# Substitutions in a nanobody against a deazaflavin-dependent oxidoreductase

The target was a nitroreductase family deazaflavin-dependent oxidoreductase from a Chloroflexota bacterium.

Target sequence: MTNERSYRRPSRLRVHFFDPLARFMIGRGLAPGGNSQDGSGMRVLEVRGRKTGRWYQRPVVVGAVDGRRYIVSLWGESQWARNLRANAAAKLRVGSRIEPIEGHELKNEEEKAGVLLAICRKYPSVFRRYFKVDPKQVTLEQARELATRYPVFRIEIAAVDRVQGRGDADEAPTPMRDASRTSSPL

Starting nanobody, numbered sequentially along the chain: QVQLQESGGGLVQAGGSLRLSCAASGRTSGIVPMAWFRQTPGKEREFVAAIVLSDGSTLYADSVKGRLTISRGNAKNTVSLQMNVLKPDDTAVYYCAAFVLIGDIIDEYWGQGTQVTVSS

Here is the predicted structure of the unmutated complex.
Amino acid sequence: MTNERSYRRPSRLRVHFFDPLARFMIGRGLAPGGNSQDGSGMRVLEVRGRKTGRWYQRPVVVGAVDGRRYIVSLWGESQWARNLRANAAAKLRVGSRIEPIEGHELKNEEEKAGVLLAICRKYPSVFRRYFKVDPKQVTLEQARELATRYPVFRIEIAAVDRVQGRGDADEAPTPMRDASRTSSPL
Amino acid sequence: QVQLQESGGGLVQAGGSLRLSCAASGRTSGIVPMAWFRQTPGKEREFVAAIVLSDGSTLYADSVKGRLTISRGNAKNTVSLQMNVLKPDDTAVYYCAAFVLIGDIIDEYWGQGTQVTVSS
């Protein structure tokens, strides 16, 4: 009860950085974790539109915990989260590197809470801004509350033969209909 | 913590020019780009321009290309926005922003804004 009051969904940040500027920075390899050993950091997620079939780009933060990587939809039920849920095949991009992946949503609430707790503690700067909690003091109870609101996807590397046998992947994702707007979830 | 100070706003006639400036102070190591945003009355804050401090590369909103130019200033961690051929639609509060790499994410810092008013 008190956790809901202390953790209000932020008013939509003008996520202008996360739309045009974030993609610019990530595309130049100038983003946190671009060369990380554990594959964590900022990436551009390329995901198929569930209704349009077009590829869309969104900046995301990849967290790495216990040898696995995760993406959290920091705005709740974002369009990219709905798209990834509908079609797990996606790509992560930073600089010139493109990594084919599958994103699989965590459905078990206790597993989500444990992952969210670990991610909040490992990446405190990310989550202080979005969740309005002290990430160094976040409790499992607070993480359970977050788990009810924020989709979490586990990332798996796509099969090598899918990657190697498809040299003509759609390389020019269409910016979504909001290319002229800056409000876009991360 | 980064502090940003904008200057150079004011009232100008349509067709005129202004030069905005922004200086970053405090813990400025790790700033990757500095940027300008603007907010017009009744509208959401929108991106204007950004410059990567290390190499000078730039990004512009389509609405301002050719008229507004972002550049690095003479002083360290200072950027300028040269605004030419100003239109009444350019009337807005202009905000300086700095984006700092801190470990695993980019943090955002914002100035208080400076008013630009373009009269017809």

All structures and binding effects here were computed, and only experiments could confirm them.

## Serine 57 to aspartate

Changing the binder's serine 57 to aspartate was expected to make little difference. In CDR2, Ser57 had hydrogen-bonded to target Arg28. Aspartate formed a salt bridge with that arginine and touched target Phe24, but in a different pose. The complementary charge brought no clear gain, so the starting design remained the template.

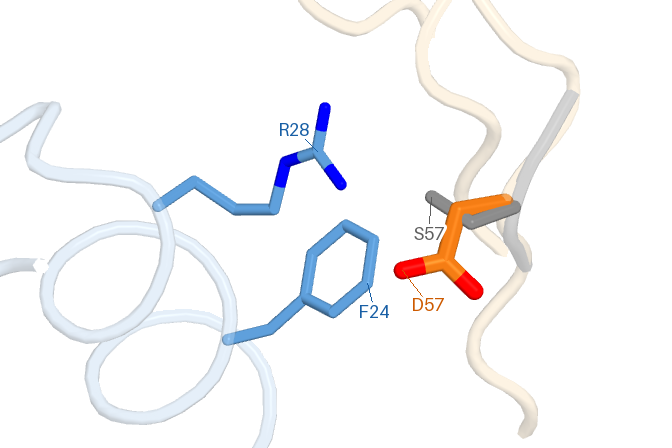
Serine 57 to aspartate, with the old binder overlaid on the new pose: old side chain gray, new one orange, and target Phe24 and Arg28 blue. The close-ups each come from a single predicted structure, whose polar contacts are dashed; the text counts only contacts that most of the models share.

## Leucine 53 to methionine, aspartate 104 to asparagine, isoleucine 106 to leucine, glutamate 108 to proline

The calculation disfavored this variant. Of the four binder residues, only Ile106 in CDR3 had made substantial contacts, with target Met42 and Arg129. The variant could not be placed reliably, leaving the cause unclear.

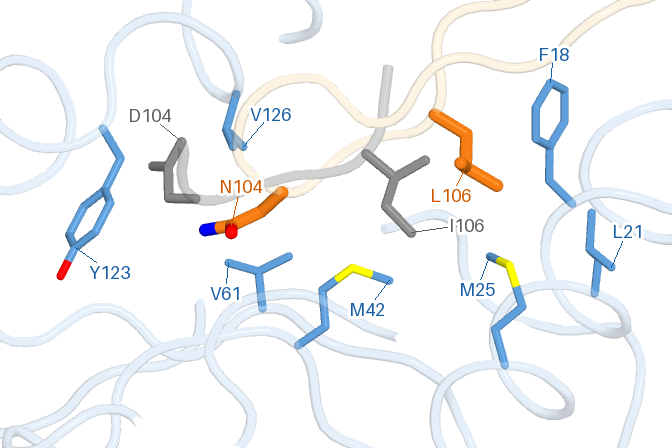
Aspartate 104 to asparagine and isoleucine 106 to leucine, with target Met25, Met42 and Tyr123.

## Proline 33 to valine, isoleucine 106 to phenylalanine

This pair was expected to help greatly, and the variant became the template. In CDR1, Val33 kept proline's contact with target Met25. Binder Phe106 reached beyond target Met42 to Met25, Leu30, Ala31 and Pro32, suggesting that a broad ring filled this hydrophobic patch better. The pose also shifted, and binder Asp104 gained a hydrogen bond to target Ser125. Neither substitution was tested alone.

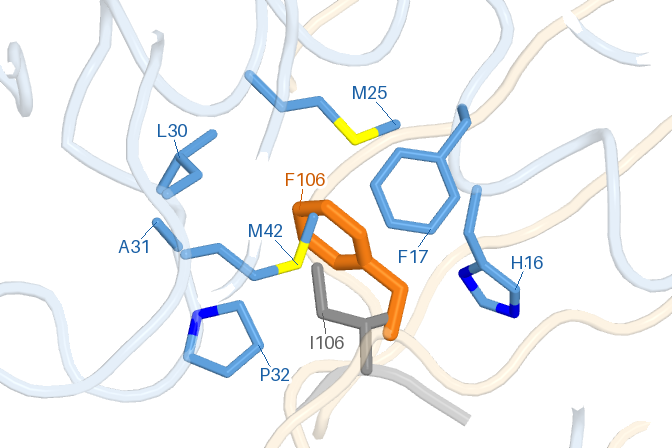
Isoleucine 106 to phenylalanine, with target Met25, Leu30, Ala31, Pro32 and Met42.

## Glutamate 108 to proline

Proline was favored by the calculation and carried forward. In the template's CDR3, Glu108 had formed a salt bridge with target Arg129. Pro108 made no lasting contact, while its neighbor Asp107 took over the bridge. Proline may have restrained the loop or removed competition between adjacent acids.

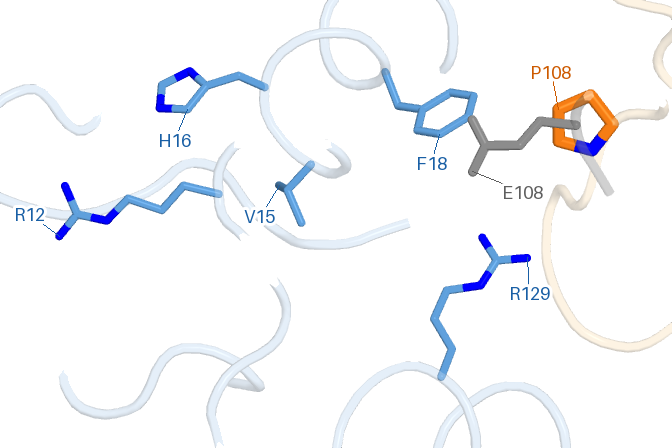
Glutamate 108 to proline, with target Phe18 and Arg129.

## Phenylalanine 99 to methionine, glycine 103 to valine, aspartate 104 to glutamine, isoleucine 105 to tryptophan

Together, these CDR3 substitutions were expected to hurt badly. Binder Gln104 lost aspartate's hydrogen bonds to target Ser125. Binder Ile105 had rested against target Ser125, Val126 and Arg129, whereas tryptophan lay against Leu21, Ala22 and Met42. The loop appeared to have lost its hold on the target helix bearing Ser125.

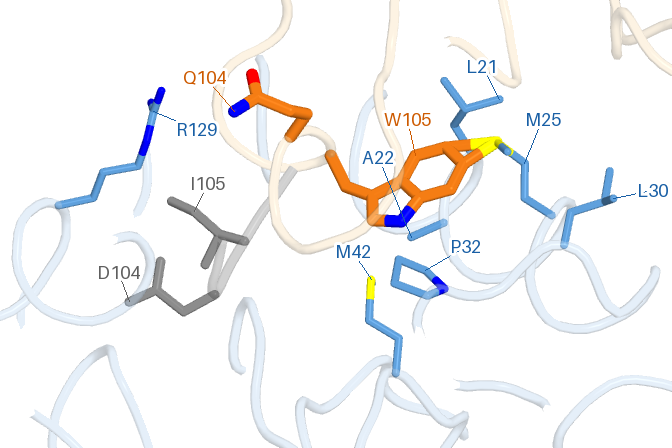
Isoleucine 105 to tryptophan and aspartate 104 to glutamine, with target Leu21, Met42 and Arg129 and the old binder overlaid on the new pose.

## Valine 33 to histidine, valine 52 to alanine, phenylalanine 106 to tryptophan, aspartate 107 to glutamate

This combination was strongly disfavored by the calculation. It altered three hydrophobic contact residues in the binder, along with the acid paired with target Arg129. Without a dependable pose, the damage could not be traced to any one change.

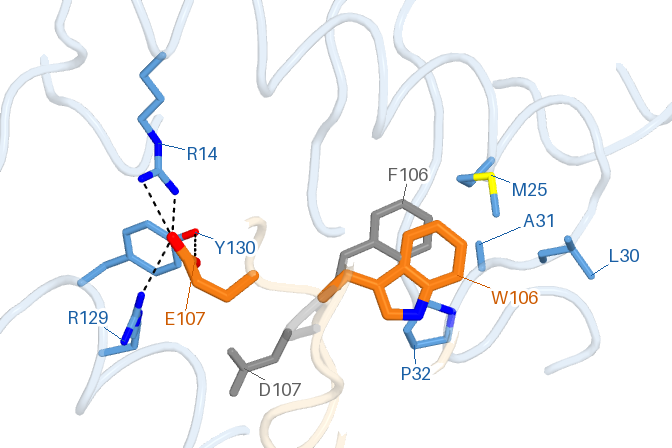
Phenylalanine 106 to tryptophan and aspartate 107 to glutamate, with target Met25, Pro32 and Arg129.

## Threonine 58 to valine, aspartate 104 to tyrosine

These substitutions were expected to hurt. Binder position 58 only grazed target Phe24 either way. Binder Tyr104 spread over a wider target surface, including Pro32, Met42 and Val61, but gave up the hydrogen bonds to Ser125. As the pose moved, the nanobody's framework residues Phe37 and Phe47 left target Leu21. The added packing apparently did not repay these losses.

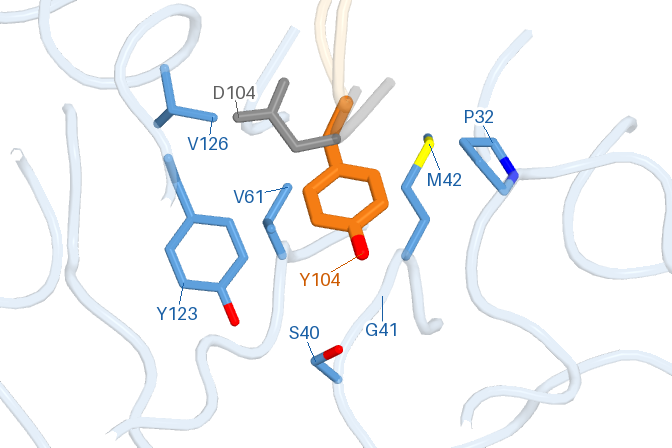
Aspartate 104 to tyrosine, with target Pro32, Met42, Val61 and Tyr123.

## Valine 32 to methionine, leucine 101 to phenylalanine, isoleucine 105 to tryptophan, phenylalanine 106 to methionine

The calculation disfavored this set. Binder Phe101 and Trp105 both added contacts, and Met32 remained peripheral. However, binder Met106 lost phenylalanine's contacts with target Ala22, Ile26, Leu30 and Ala31, and its backbone hydrogen bond to Arg129. Bulk elsewhere seemed a poor replacement for that ring.

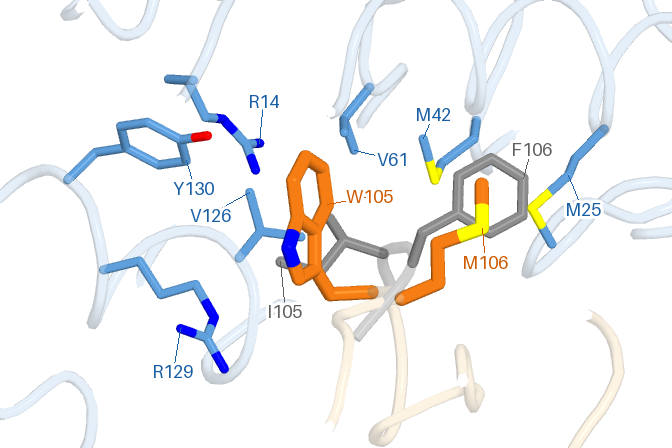
Phenylalanine 106 to methionine and isoleucine 105 to tryptophan, with target Met25, Met42, Val61 and Val126.

## Leucine 101 to glutamine, phenylalanine 106 to methionine, aspartate 107 to glutamine, proline 108 to isoleucine

These changes were expected to hurt severely. Binder Gln101 lost leucine's packing against target Leu30 and Ala31, and binder Met106 retained only target Met25. Neutral glutamine at binder position 107 reduced the salt bridge with target Arg129 to a hydrogen bond. Both hydrophobic burial and charge pairing probably suffered.

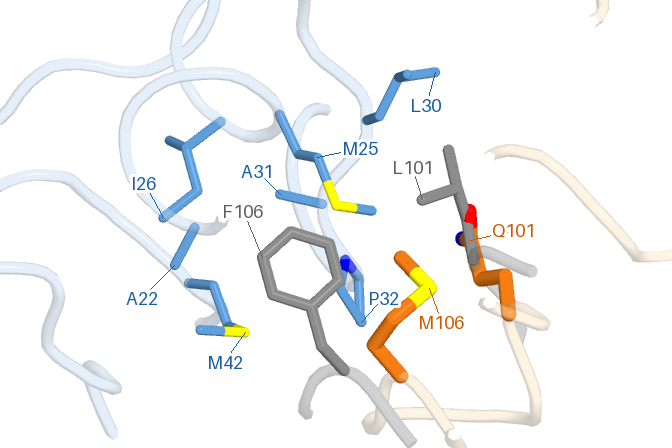
Phenylalanine 106 to methionine and leucine 101 to glutamine, with target Met25, Leu30, Ala31 and Pro32.

## Leucine 59 to serine, valine 100 to serine

The calculation strongly disfavored the two serines. Leu59 in CDR2 had covered target Leu21 and Phe24, but the small, polar serine held neither. Binder Ser100 merely brushed target Pro32. The pose shifted and the binder's Phe37 and Phe47 lost target Leu21, suggesting a wider loss of hydrophobic packing.

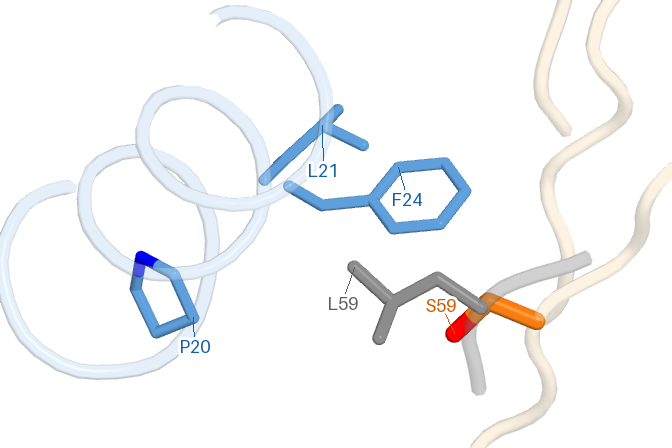
Leucine 59 to serine, with target Pro20, Leu21 and Phe24.

## Phenylalanine 106 to isoleucine, proline 108 to phenylalanine

This pair was expected to hurt greatly. Binder Ile106 reached only Pro32 of the target's hydrophobic patch, and binder Asp104 lost a hydrogen bond to target Ser125. A new contact between binder Phe108 and target Arg8 apparently could not compensate.

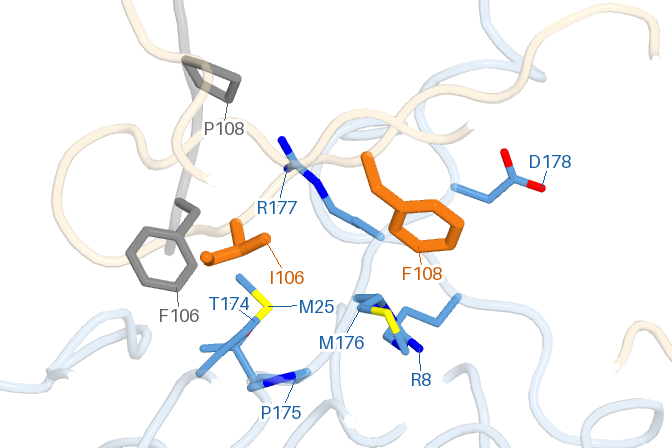
Phenylalanine 106 to isoleucine and proline 108 to phenylalanine, with target Arg8 and Met25.

## Phenylalanine 99 to isoleucine, aspartate 104 to asparagine, phenylalanine 106 to leucine, proline 108 to isoleucine

The variant was heavily disfavored by the calculation. Binder Ile99 kept contact with target Leu21, but binder Leu106 left the hydrophobic patch for target Phe18. Binder Asn104 also lacked the hydrogen bonds to target Ser125. Losing both CDR3 anchors was a plausible cause.

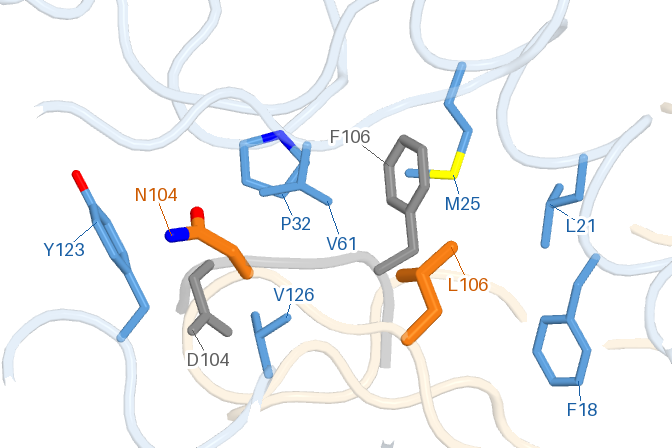
Phenylalanine 106 to leucine and aspartate 104 to asparagine, with target Phe18, Met25, Pro32 and Tyr123.

## Alanine 35 to lysine, isoleucine 105 to tyrosine

These substitutions were expected to hurt badly. Ala35 in CDR1 had lain at the edge of target Leu21, where a long, charged lysine might fit poorly. Tyrosine might also have disturbed CDR3 packing around target Val126. No trustworthy pose emerged to check either idea.

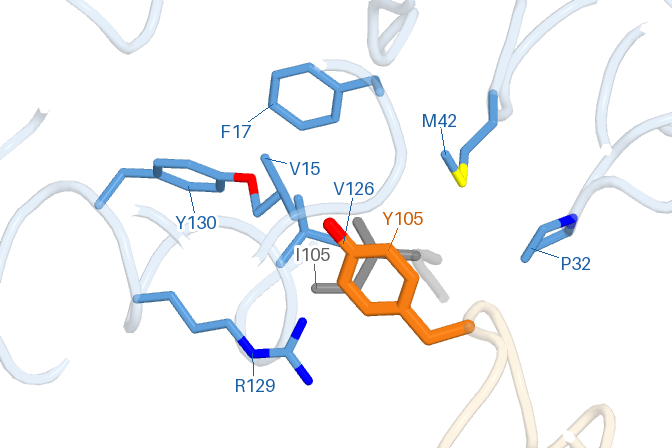
Isoleucine 105 to tyrosine, with target Met42, Val126 and Arg129.

## Alanine 35 to tyrosine, aspartate 55 to tryptophan

The calculation strongly disfavored this aromatic pair. Tryptophan removed the CDR2 charge that had paired with target Arg28, and tyrosine may have crowded the space near target Leu21. The predicted pose was too uncertain to confirm either as the cause.

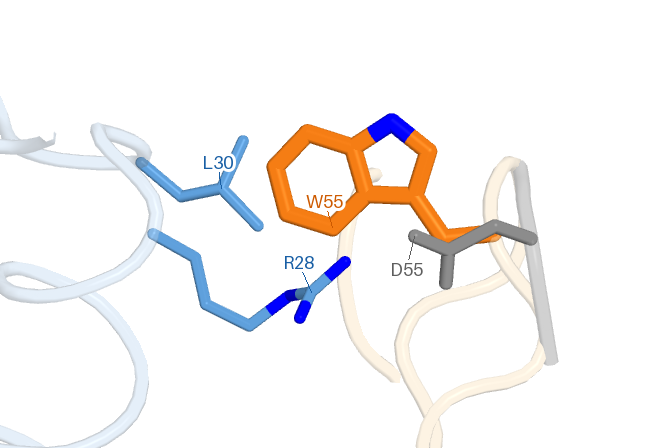
Aspartate 55 to tryptophan, with target Arg28 and Leu30 and the variant overlaid on the template's pose.

## Leucine 59 to serine

Alone, this substitution was expected to hurt. Binder Ser59 still touched target Phe24 but no longer reached Leu21. Farther away, binder Ile105 lost target Ser125, and binder Phe106 lost its backbone hydrogen bond to target Arg129. In this template, leucine seemed to help seat the wider interface.

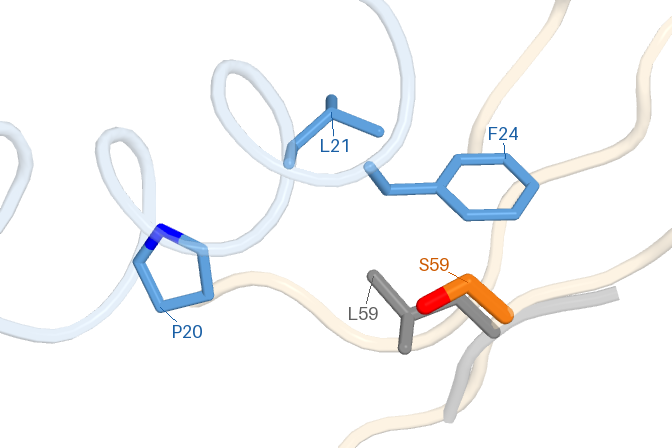
Leucine 59 to serine, with target Pro20, Leu21 and Phe24.

## Serine 57 to aspartate, leucine 59 to serine, phenylalanine 99 to isoleucine, valine 100 to serine

This combination was favored by the calculation and became the template. Binder Asp57 replaced a hydrogen bond to target Arg28 with a salt bridge and also leaned on Phe24. Binder Ile99 kept target Leu21 and Met25 while adding Phe18. The binder's Ser59 again lost target Leu21, and its Ser100 made no persistent contact. Elsewhere, binder Phe47, Ala50 and Phe106 gained target Pro20, Phe24 and Phe18, respectively.

Each substitution had previously appeared only in neutral or disfavored variants, so their effects probably depended on the surrounding sequence.

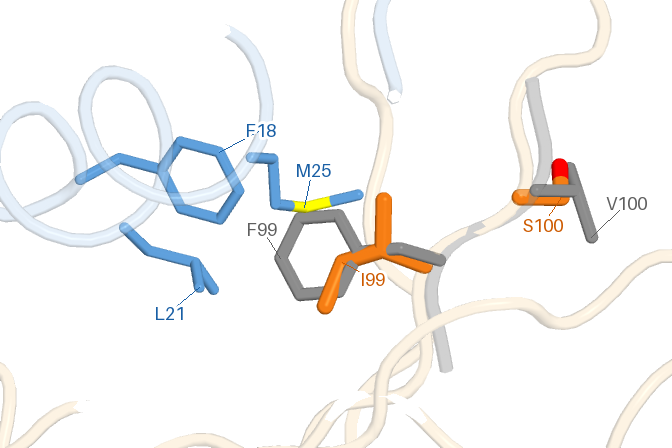
Phenylalanine 99 to isoleucine and valine 100 to serine, with target Phe18, Leu21 and Met25.

## The resulting design and the target's preferences

That last variant was the best overall, strongly favored over the start and with a confidently predicted interface. It carried Val33, Asp57, Ser59, Ile99, Ser100, Phe106 and Pro108.

Final sequence: QVQLQESGGGLVQAGGSLRLSCAASGRTSGIVVMAWFRQTPGKEREFVAAIVLSDGDTSYADSVKGRLTISRGNAKNTVSLQMNVLKPDDTAVYYCAAISLIGDIFDPYWGQGTQVTVSS

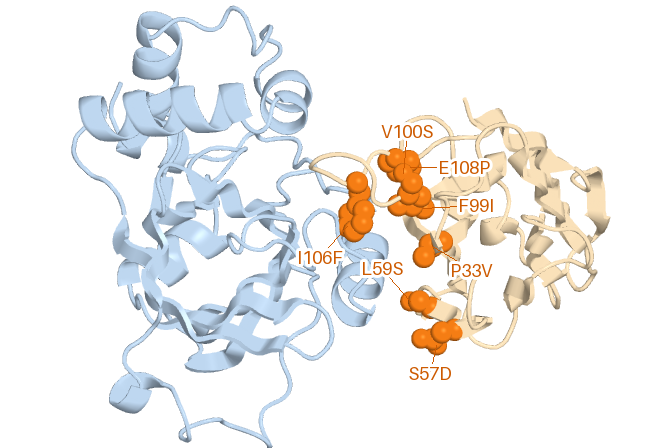
The final complex, with the target pale blue, the binder pale orange and side chains that differ from the start as orange spheres.

The predictions favored broad hydrophobic coverage of the target from Phe17 to Pro32, plus Met42. The binder's Phe106 was central, supported by aliphatic side chains at 33, 52, 99, 101 and 105, and by the framework aromatics Phe37, Phe47 and Trp110. They also favored aspartates at binder positions 57, 104 and 107, paired with target Arg28, Ser125 and Arg129, respectively, and proline over glutamate at binder position 108.

They disfavored every variant that replaced the binder's Phe106 or Asp104, enlarged Ala35 or put an aromatic residue at 105, although none of these changes was tested alone. Serine at binder position 59 was disfavored by itself and favored only alongside Asp57, Ile99 and Ser100.